# Designing a minibinder against lysozyme

The target is lysozyme, and its partner is a minibinder of 64 residues. Every structure and binding change described here is a computer model's prediction, not an experimental observation.

Target sequence: MQQGYRYERTAPAGKAFAPGFAPELTPADMLSLGVFCGKYMTDCTAEFPASWFENAKLAGDRPDCSLNYFGVRASTPLRVWIEKGWIHPDDPRGWFQWYCRYYSGRRMPVEDRRQVARWRAFRRHAAQIVKNCNPGDPFCRPKQRQALLQWAYDSRIL

Starting binder: MIKLKFNDIEELKEFIFETTFQIDIGSDDEKDELSRLFDEGSDEEFYEYAKKVFKKHGLEFEIQ

Modelled complex:
Amino acid sequence: MQQGYRYERTAPAGKAFAPGFAPELTPADMLSLGVFCGKYMTDCTAEFPASWFENAKLAGDRPDCSLNYFGVRASTPLRVWIEKGWIHPDDPRGWFQWYCRYYSGRRMPVEDRRQVARWRAFRRHAAQIVKNCNPGDPFCRPKQRQALLQWAYDSRIL
Amino acid sequence: MIKLKFNDIEELKEFIFETTFQIDIGSDDEKDELSRLFDEGSDEEFYEYAKKVFKKHGLEFEIQ
């Protein structure tokens, strides 16, 4: 959590999502399945409920992509996103940080619309898996499947 | 032409994978081939194909 950052929770946790925003995995689900090579949320236990971390796959000092559900690297926050202004300064770790805070009840109407649109666009990756893979095959497009998990789509069942 | 700079090929691959649908880069067939190469292709195959697709949209890449 960035130093000195505070926000209000104006919605109940896990509820009152924007129309059409229907993530398939909760933040706790994602952490327990294994996302971001275990590094993304290693310093956030004071910000979010302790229950999110009971079964979380968190790395030590270095990223460990064997912790990812599909065992592969799929995405990381990128310098280019920051340079182009695609990362909101309040959420420097990108979409997943926004999602954790949104899920917890933070509302930022303009930014939330932008991040929901980004999430909706990512759904096209799920369609590609359905087109090109047998359902549930973890060896078909594993990087694409891992990336979908990191955007709260349950790619295990596609 | 906008030039985007990356530290390495993995940073570039992740950028391309996350953005092709968000900014509607490429035809449906080009998007599918990019995703296939992301999982199955060599870094060189991915880079050369992505460079061709993104150049049509005014974007160029540089790996530092």

The site combines helical residues between R118 and W151 with loop residues from R73 to W86 and at R141. It mixes positive charges with aromatic rings, and the binder faces it mainly with two helices. Residues numbered 73 or higher belong to the target; lower numbers belong to the binder. Each candidate is compared with the reference, the best design so far.

## The two helices and the opening strand

What does T19Y do in the first helix? Predicted affinity falls. T19 rests against the target's W81, and with tyrosine the model finds no reliable pose. The ring may be too bulky for the space threonine occupies.

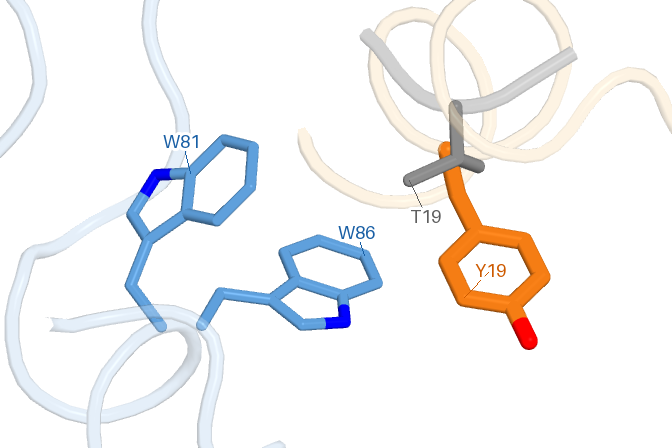
T19Y beside target W81 and W86, with the old side chain gray, the new one orange and target residues blue. Only one of the repeated predictions is pictured each time, with dashes for its possible hydrogen bonds; the text follows the consensus of the predictions, so the two can differ.

How about K5R+E14D+R36Y? This is computed to be strongly unfavorable, and the binder's placement becomes uncertain. K5 only grazes V80, and R36 lies against R141, but E14 fits along S75, T76 and L78 and hydrogen-bonds to T76. A shorter aspartate might not reach, though any of the three could be responsible.

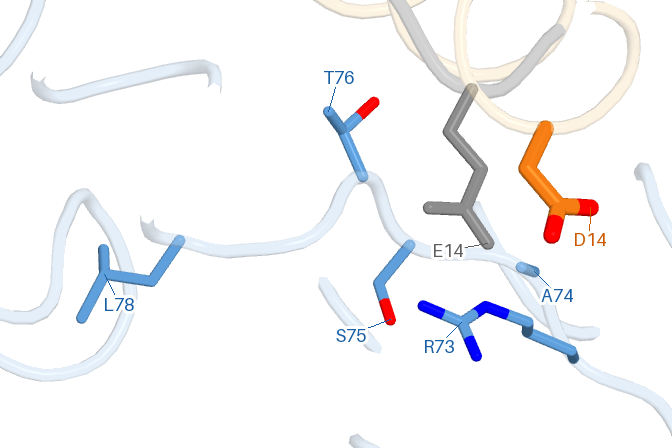
E14D with target R73, A74, S75, T76 and L78.

Where does I2Q+F6Y+F21Q lead? The candidate is less likely to bind, by the model, and has no dependable pose. I2 brushes K84, F6 meets V80, and F21 covers A121, R124, H125 and Q128. All three become more polar, which may weaken this packing.

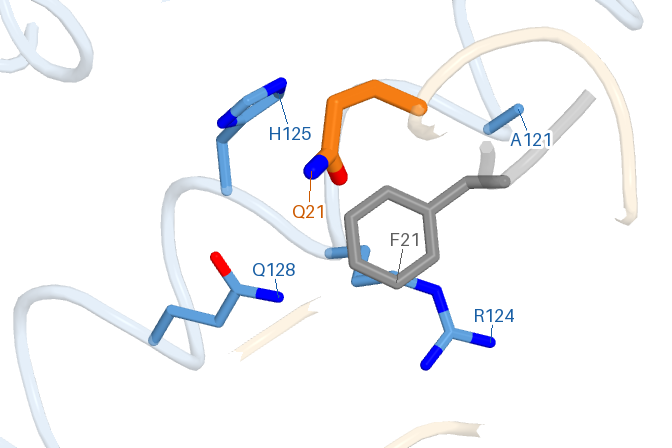
F21Q with target A121, R124, H125 and Q128.

Does one extra carbon matter in D39E? It is predicted to be deleterious. In the second helix, D39 nestles against R141 and K143 and hydrogen-bonds to the backbone of K143 and Q144. Glutamate keeps the charge yet yields no trustworthy complex, suggesting that length matters here.

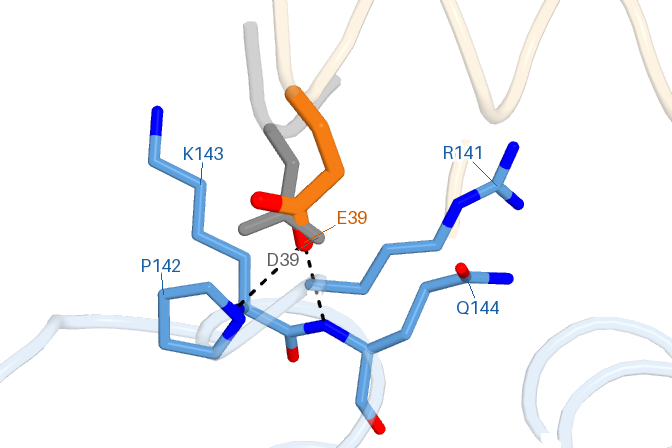
D39E with target R141, P142, K143 and Q144.

What follows from E11D+K31L+R36K? Predicted affinity falls sharply, leaving the pose unresolved. In the reference, E11 touches L78 and forms a salt bridge with R79, K31 has a backbone hydrogen bond to Q128, and R36 meets R141. Shortening E11 could strain its bridge, but that mutation is not tested alone.

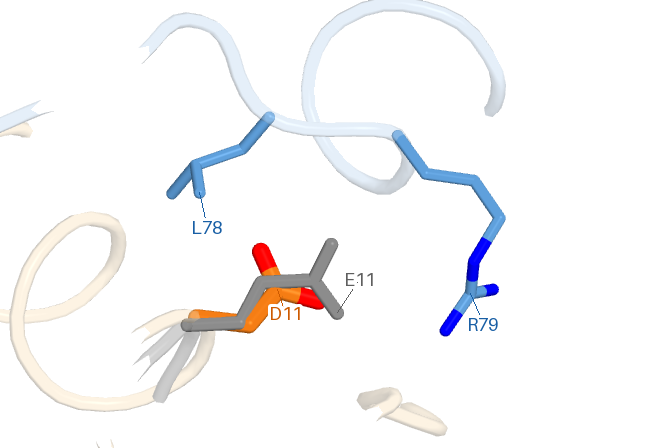
E11D, overlaid on the earlier pose, with target L78 and R79.

And E11Q+F21S+R36Q? The combination is computed to be highly unfavorable, with no clear docking position. Glutamine removes the charge that pairs E11 with R79, serine removes the ring lying on H125 and its neighbors, and R36 loses its long side chain beside R141. Several losses may add up.

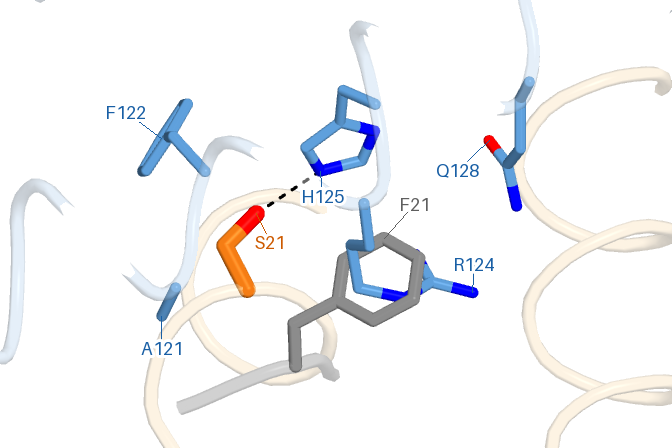
F21S with target A121, F122, R124, H125 and Q128.

How does K5S+F6I+K13V fare? It is less likely to bind, by the model, which cannot place it reliably. Removing K13 should ease repulsion from the target's K143. However, K5 and F6 beside V80 change too, and valine is a poor helix former, so any relief may be outweighed.

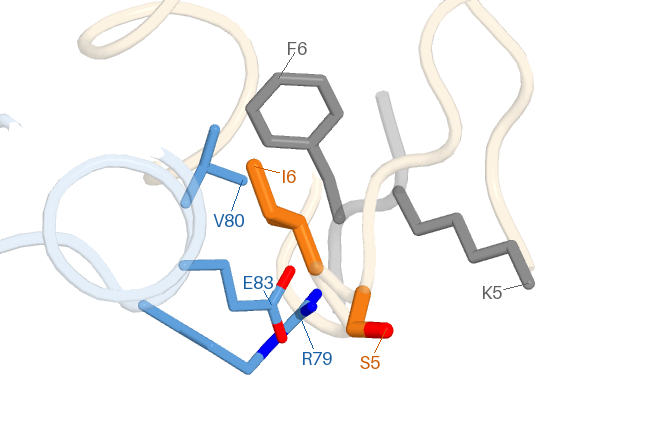
F6I+K5S, overlaid on the earlier pose, with target R79, V80 and E83.

What comes of E14H+D32N+F38W? Predicted affinity rises, and this becomes the reference. H14 keeps the packing along S75, T76 and L78 and the bond to T76's backbone, giving up the other T76 bond. N32 still bonds to N132 and exchanges the R141 salt bridge for a hydrogen bond. Where F38 meets only K143, W38 also reaches A74, Q144 and A147.

Elsewhere, contacts from L4 to K84, F6 to V80 and E18 to S75 disappear. Tryptophan's broader coverage is a plausible source of the gain, although the three mutations cannot be separated.

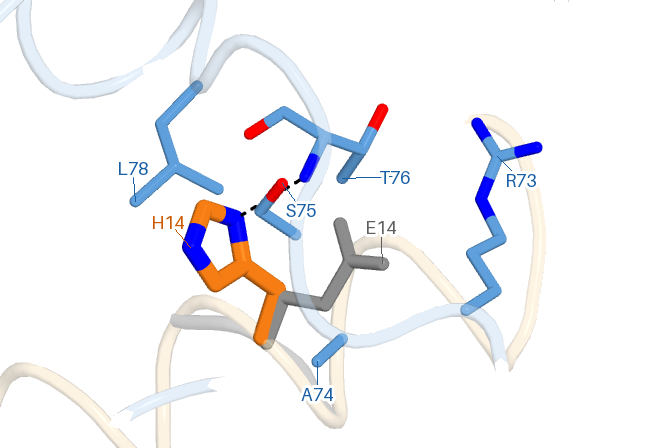
E14H with target R73, A74, S75, T76 and L78.

## The middle of the first helix and its surroundings

What happens with E18D? It is predicted to be deleterious. E18 lies against W81, F122 and W151 and pairs with R118. Aspartate keeps only W81 and adds a hydrogen bond to T76. H14 gains a bond to the backbone of S75, while F15 leaves W81. The new bonds apparently do not repay the lost packing and salt bridge.

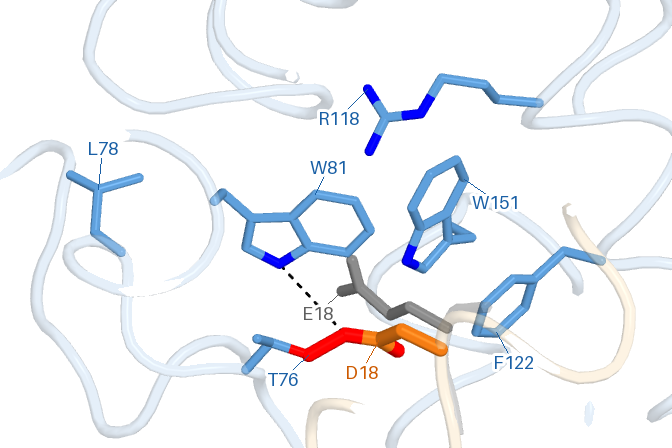
E18D with target T76, L78, W81, R118, F122 and W151.

What about E10M+F21L+K31I? This candidate is much less likely to bind, by the model, and its pose is in doubt. E10 hardly meets T76, and replacing K31 removes a positive charge near R124. Leucine is hydrophobic but may not match F21's flat face against H125 and Q128; the individual effects remain unknown.

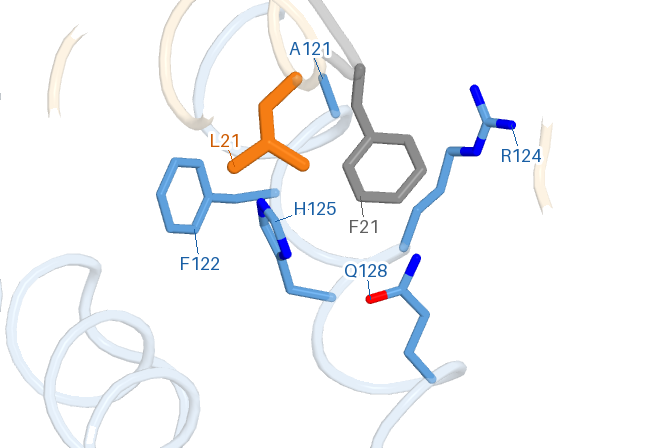
F21L, overlaid on the earlier pose, with target A121, F122, R124, H125 and Q128.

How does the model judge F17I+E18L+R36K? It is computed to be favorable, and all three mutations are carried forward. L18 keeps F122 and W151 while giving up W81 and the R118 salt bridge. I17 retains the backbone bond to H125 but loses phenylalanine's packing on F122, H125, Q144 and A147. Position 36 remains marginal beside R141. S35 gains a bond to Q144, and F21 leaves A121.

Burying leucine against aromatic rings may cost less than burying a charge, which could explain a gain despite fewer contacts. No candidate isolates that effect.

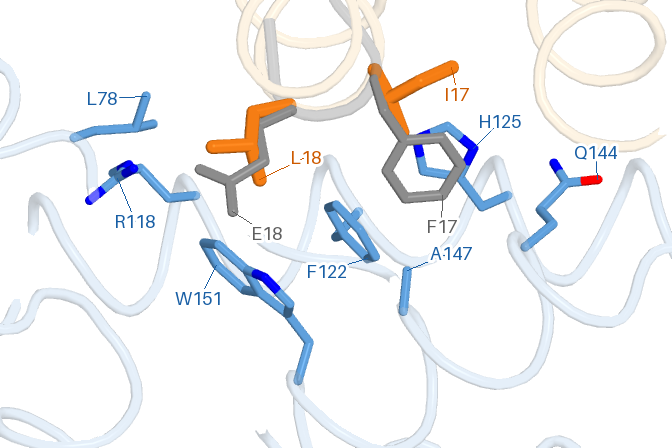
E18L+F17I with target L78, R118, F122, H125, Q144, A147 and W151.

What is the effect of H14F+N32D+Y47E? Predicted affinity falls steeply, and the binder shifts. F14 sits against A74 and K143, away from histidine's place along S75, T76 and L78. D32 holds neither N132 nor R141, while I23 now leans on W86. Position 47, in the third helix, has no lasting contact either way. Since the starting design accommodates D32, losing histidine's hydrogen bond is a reasonable suspect, as is a disturbance of the fold by E47.

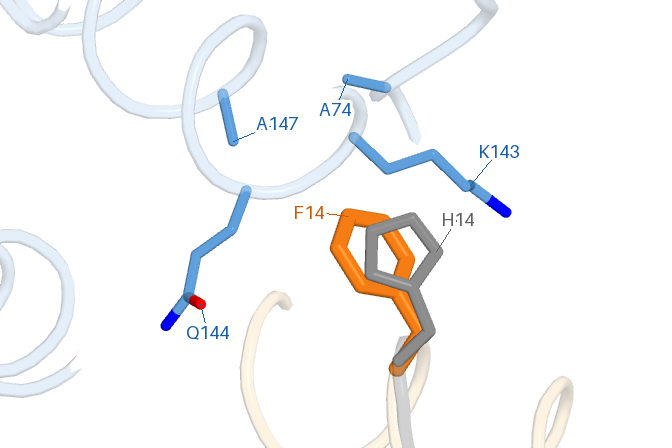
H14F, with the old binder overlaid on the new pose, near target A74, K143, Q144 and A147.

Where does F15Y+L18Y+K31E leave us? It is predicted to be strongly deleterious, with no credible pose. E31 could in principle attract R124. But F15 lies against W81 and W86, and L18 against F122 and W151, where larger side chains bearing hydroxyls may fit poorly.

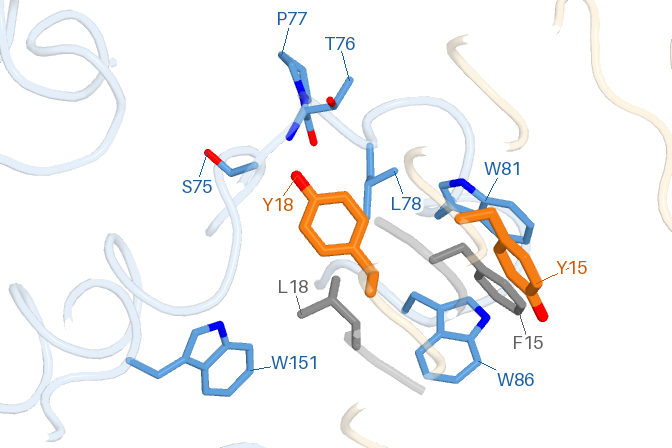
L18Y+F15Y, overlaid on the earlier pose, with target L78, W81, W86 and W151 among others.

## Along both helices and their edges

What does E10N+H14A+D39M bring? It is computed to be very unfavorable, and no convincing complex emerges. E10 is peripheral, but alanine cannot fill H14's place along the T76 loop. Methionine also lacks the carboxylate with which D39 can bond to the backbone of K143 and Q144. Either loss could be costly.

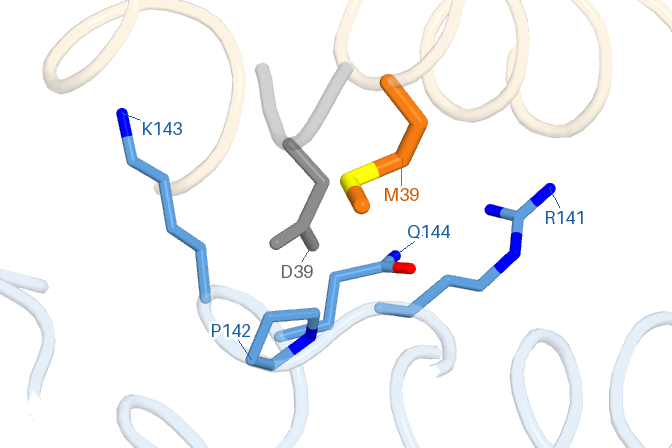
D39M with target R141, P142, K143 and Q144.

And what of I17F+L18D+D39N? The model finds it far less likely to bind and settles on no pose. The ring returns at position 17, near H125, but a short acid replaces leucine beside F122 and W151, and D39 loses its charge near R141 and K143. The outcome agrees with E18D, without showing that position 18 is the cause.

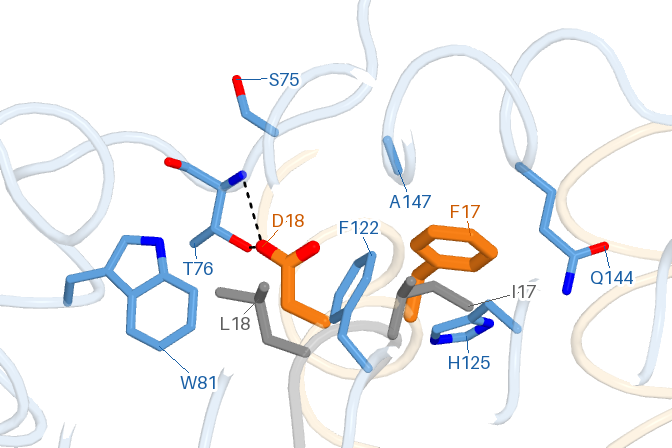
L18D+I17F with target W81, F122, H125, Q144 and A147 among others.

How does E10Q+K36E+W38M compare? Predicted affinity falls a long way, and the arrangement is uncertain. E10 and K36 merely skim T76 and R141, whereas W38 spans A74, K143, Q144 and A147. Trading that broad ring for a slender chain is the likeliest explanation.

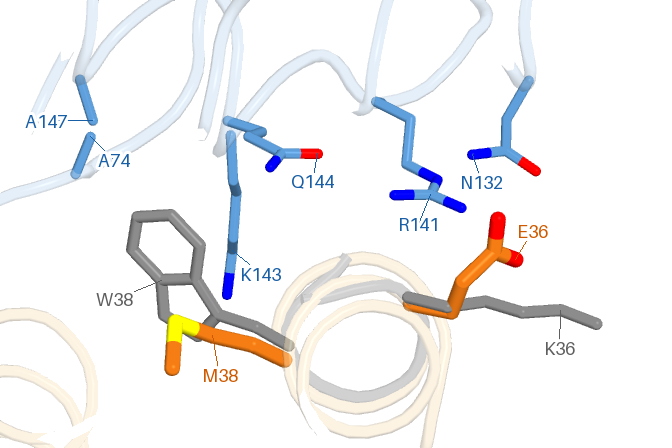
W38M+K36E, overlaid on the earlier pose, with target A74, R141, K143, Q144 and A147 among others.

What results from F6M+L18I+N32Q? It is predicted to be severely deleterious, without a reliable pose. F6, by now against W81, loses its ring. Isoleucine branches closer to the backbone than L18 does beside F122 and W151, and glutamine lengthens the group bonding to N132 and R141. These modest changes in shape may together spoil the fit.

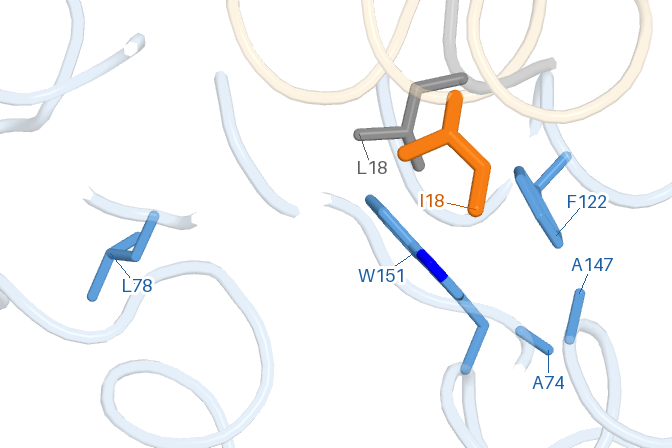
L18I with target A74, L78, F122, A147 and W151.

What does I23K do? It is computed to be favorable and becomes the reference. Both side chains make only glancing contact with W86, while N7 gains packing against R79. Lysine may suit a partly exposed position better, but the contacts do not clearly explain the gain.

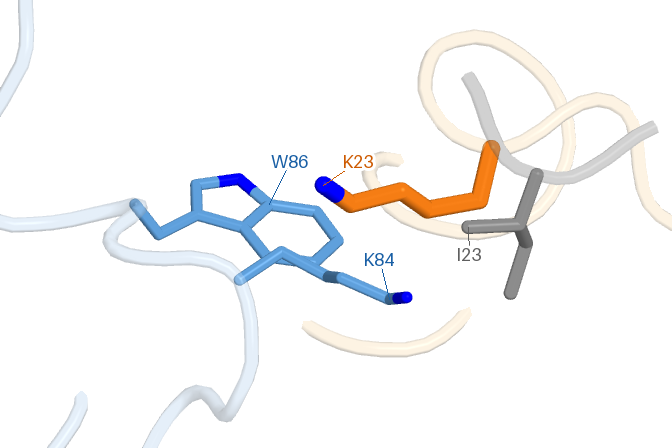
I23K with target K84 and W86.

## What this target wants

The best design carries E14H+F17I+E18L+I23K+D32N+R36K+F38W. Its predicted affinity is far above that of the start, and its interface is modelled with confidence.

Final binder: MIKLKFNDIEELKHFIILTTFQKDIGSDDEKNELSKLWDEGSDEEFYEYAKKVFKKHGLEFEIQ

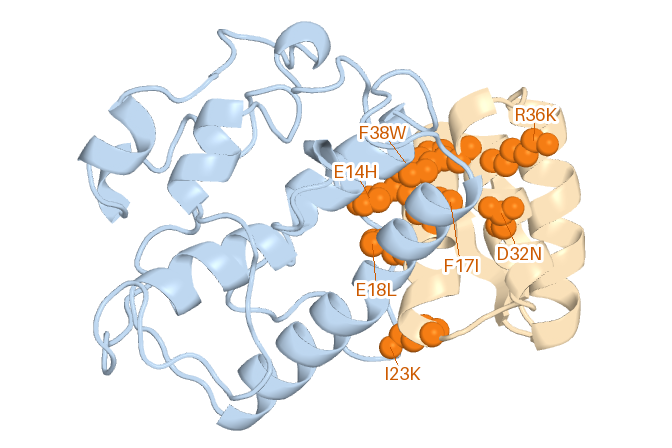
The final complex, with the target pale blue, the binder pale orange and side chains that differ from the start as orange spheres.

On the first helix, the predictions favor a hydrogen-bonding side chain such as histidine at 14 for the T76 loop, leucine at 18 against F122 and W151, and phenylalanine at 21 over H125 and Q128. On the second, they favor asparagine at 32 for N132 and R141, tryptophan at 38 across A74, K143, Q144 and A147, and aspartate at 39 for the backbone of K143 and Q144. The acids E11 and D28 pair with R79 and R124, while N7 and S35 add hydrogen bonds to R79 and Q128. Most of these preferences rest on grouped mutations or on the modelled contacts.

Single mutations give the firmest guidance: the predictions favor lysine over isoleucine at 23, and argue against tyrosine at 19, aspartate at 18 and glutamate at 39. Although this site is rich in positive charge, the model appears to reward side chains of the right length and shape more than negative charge alone.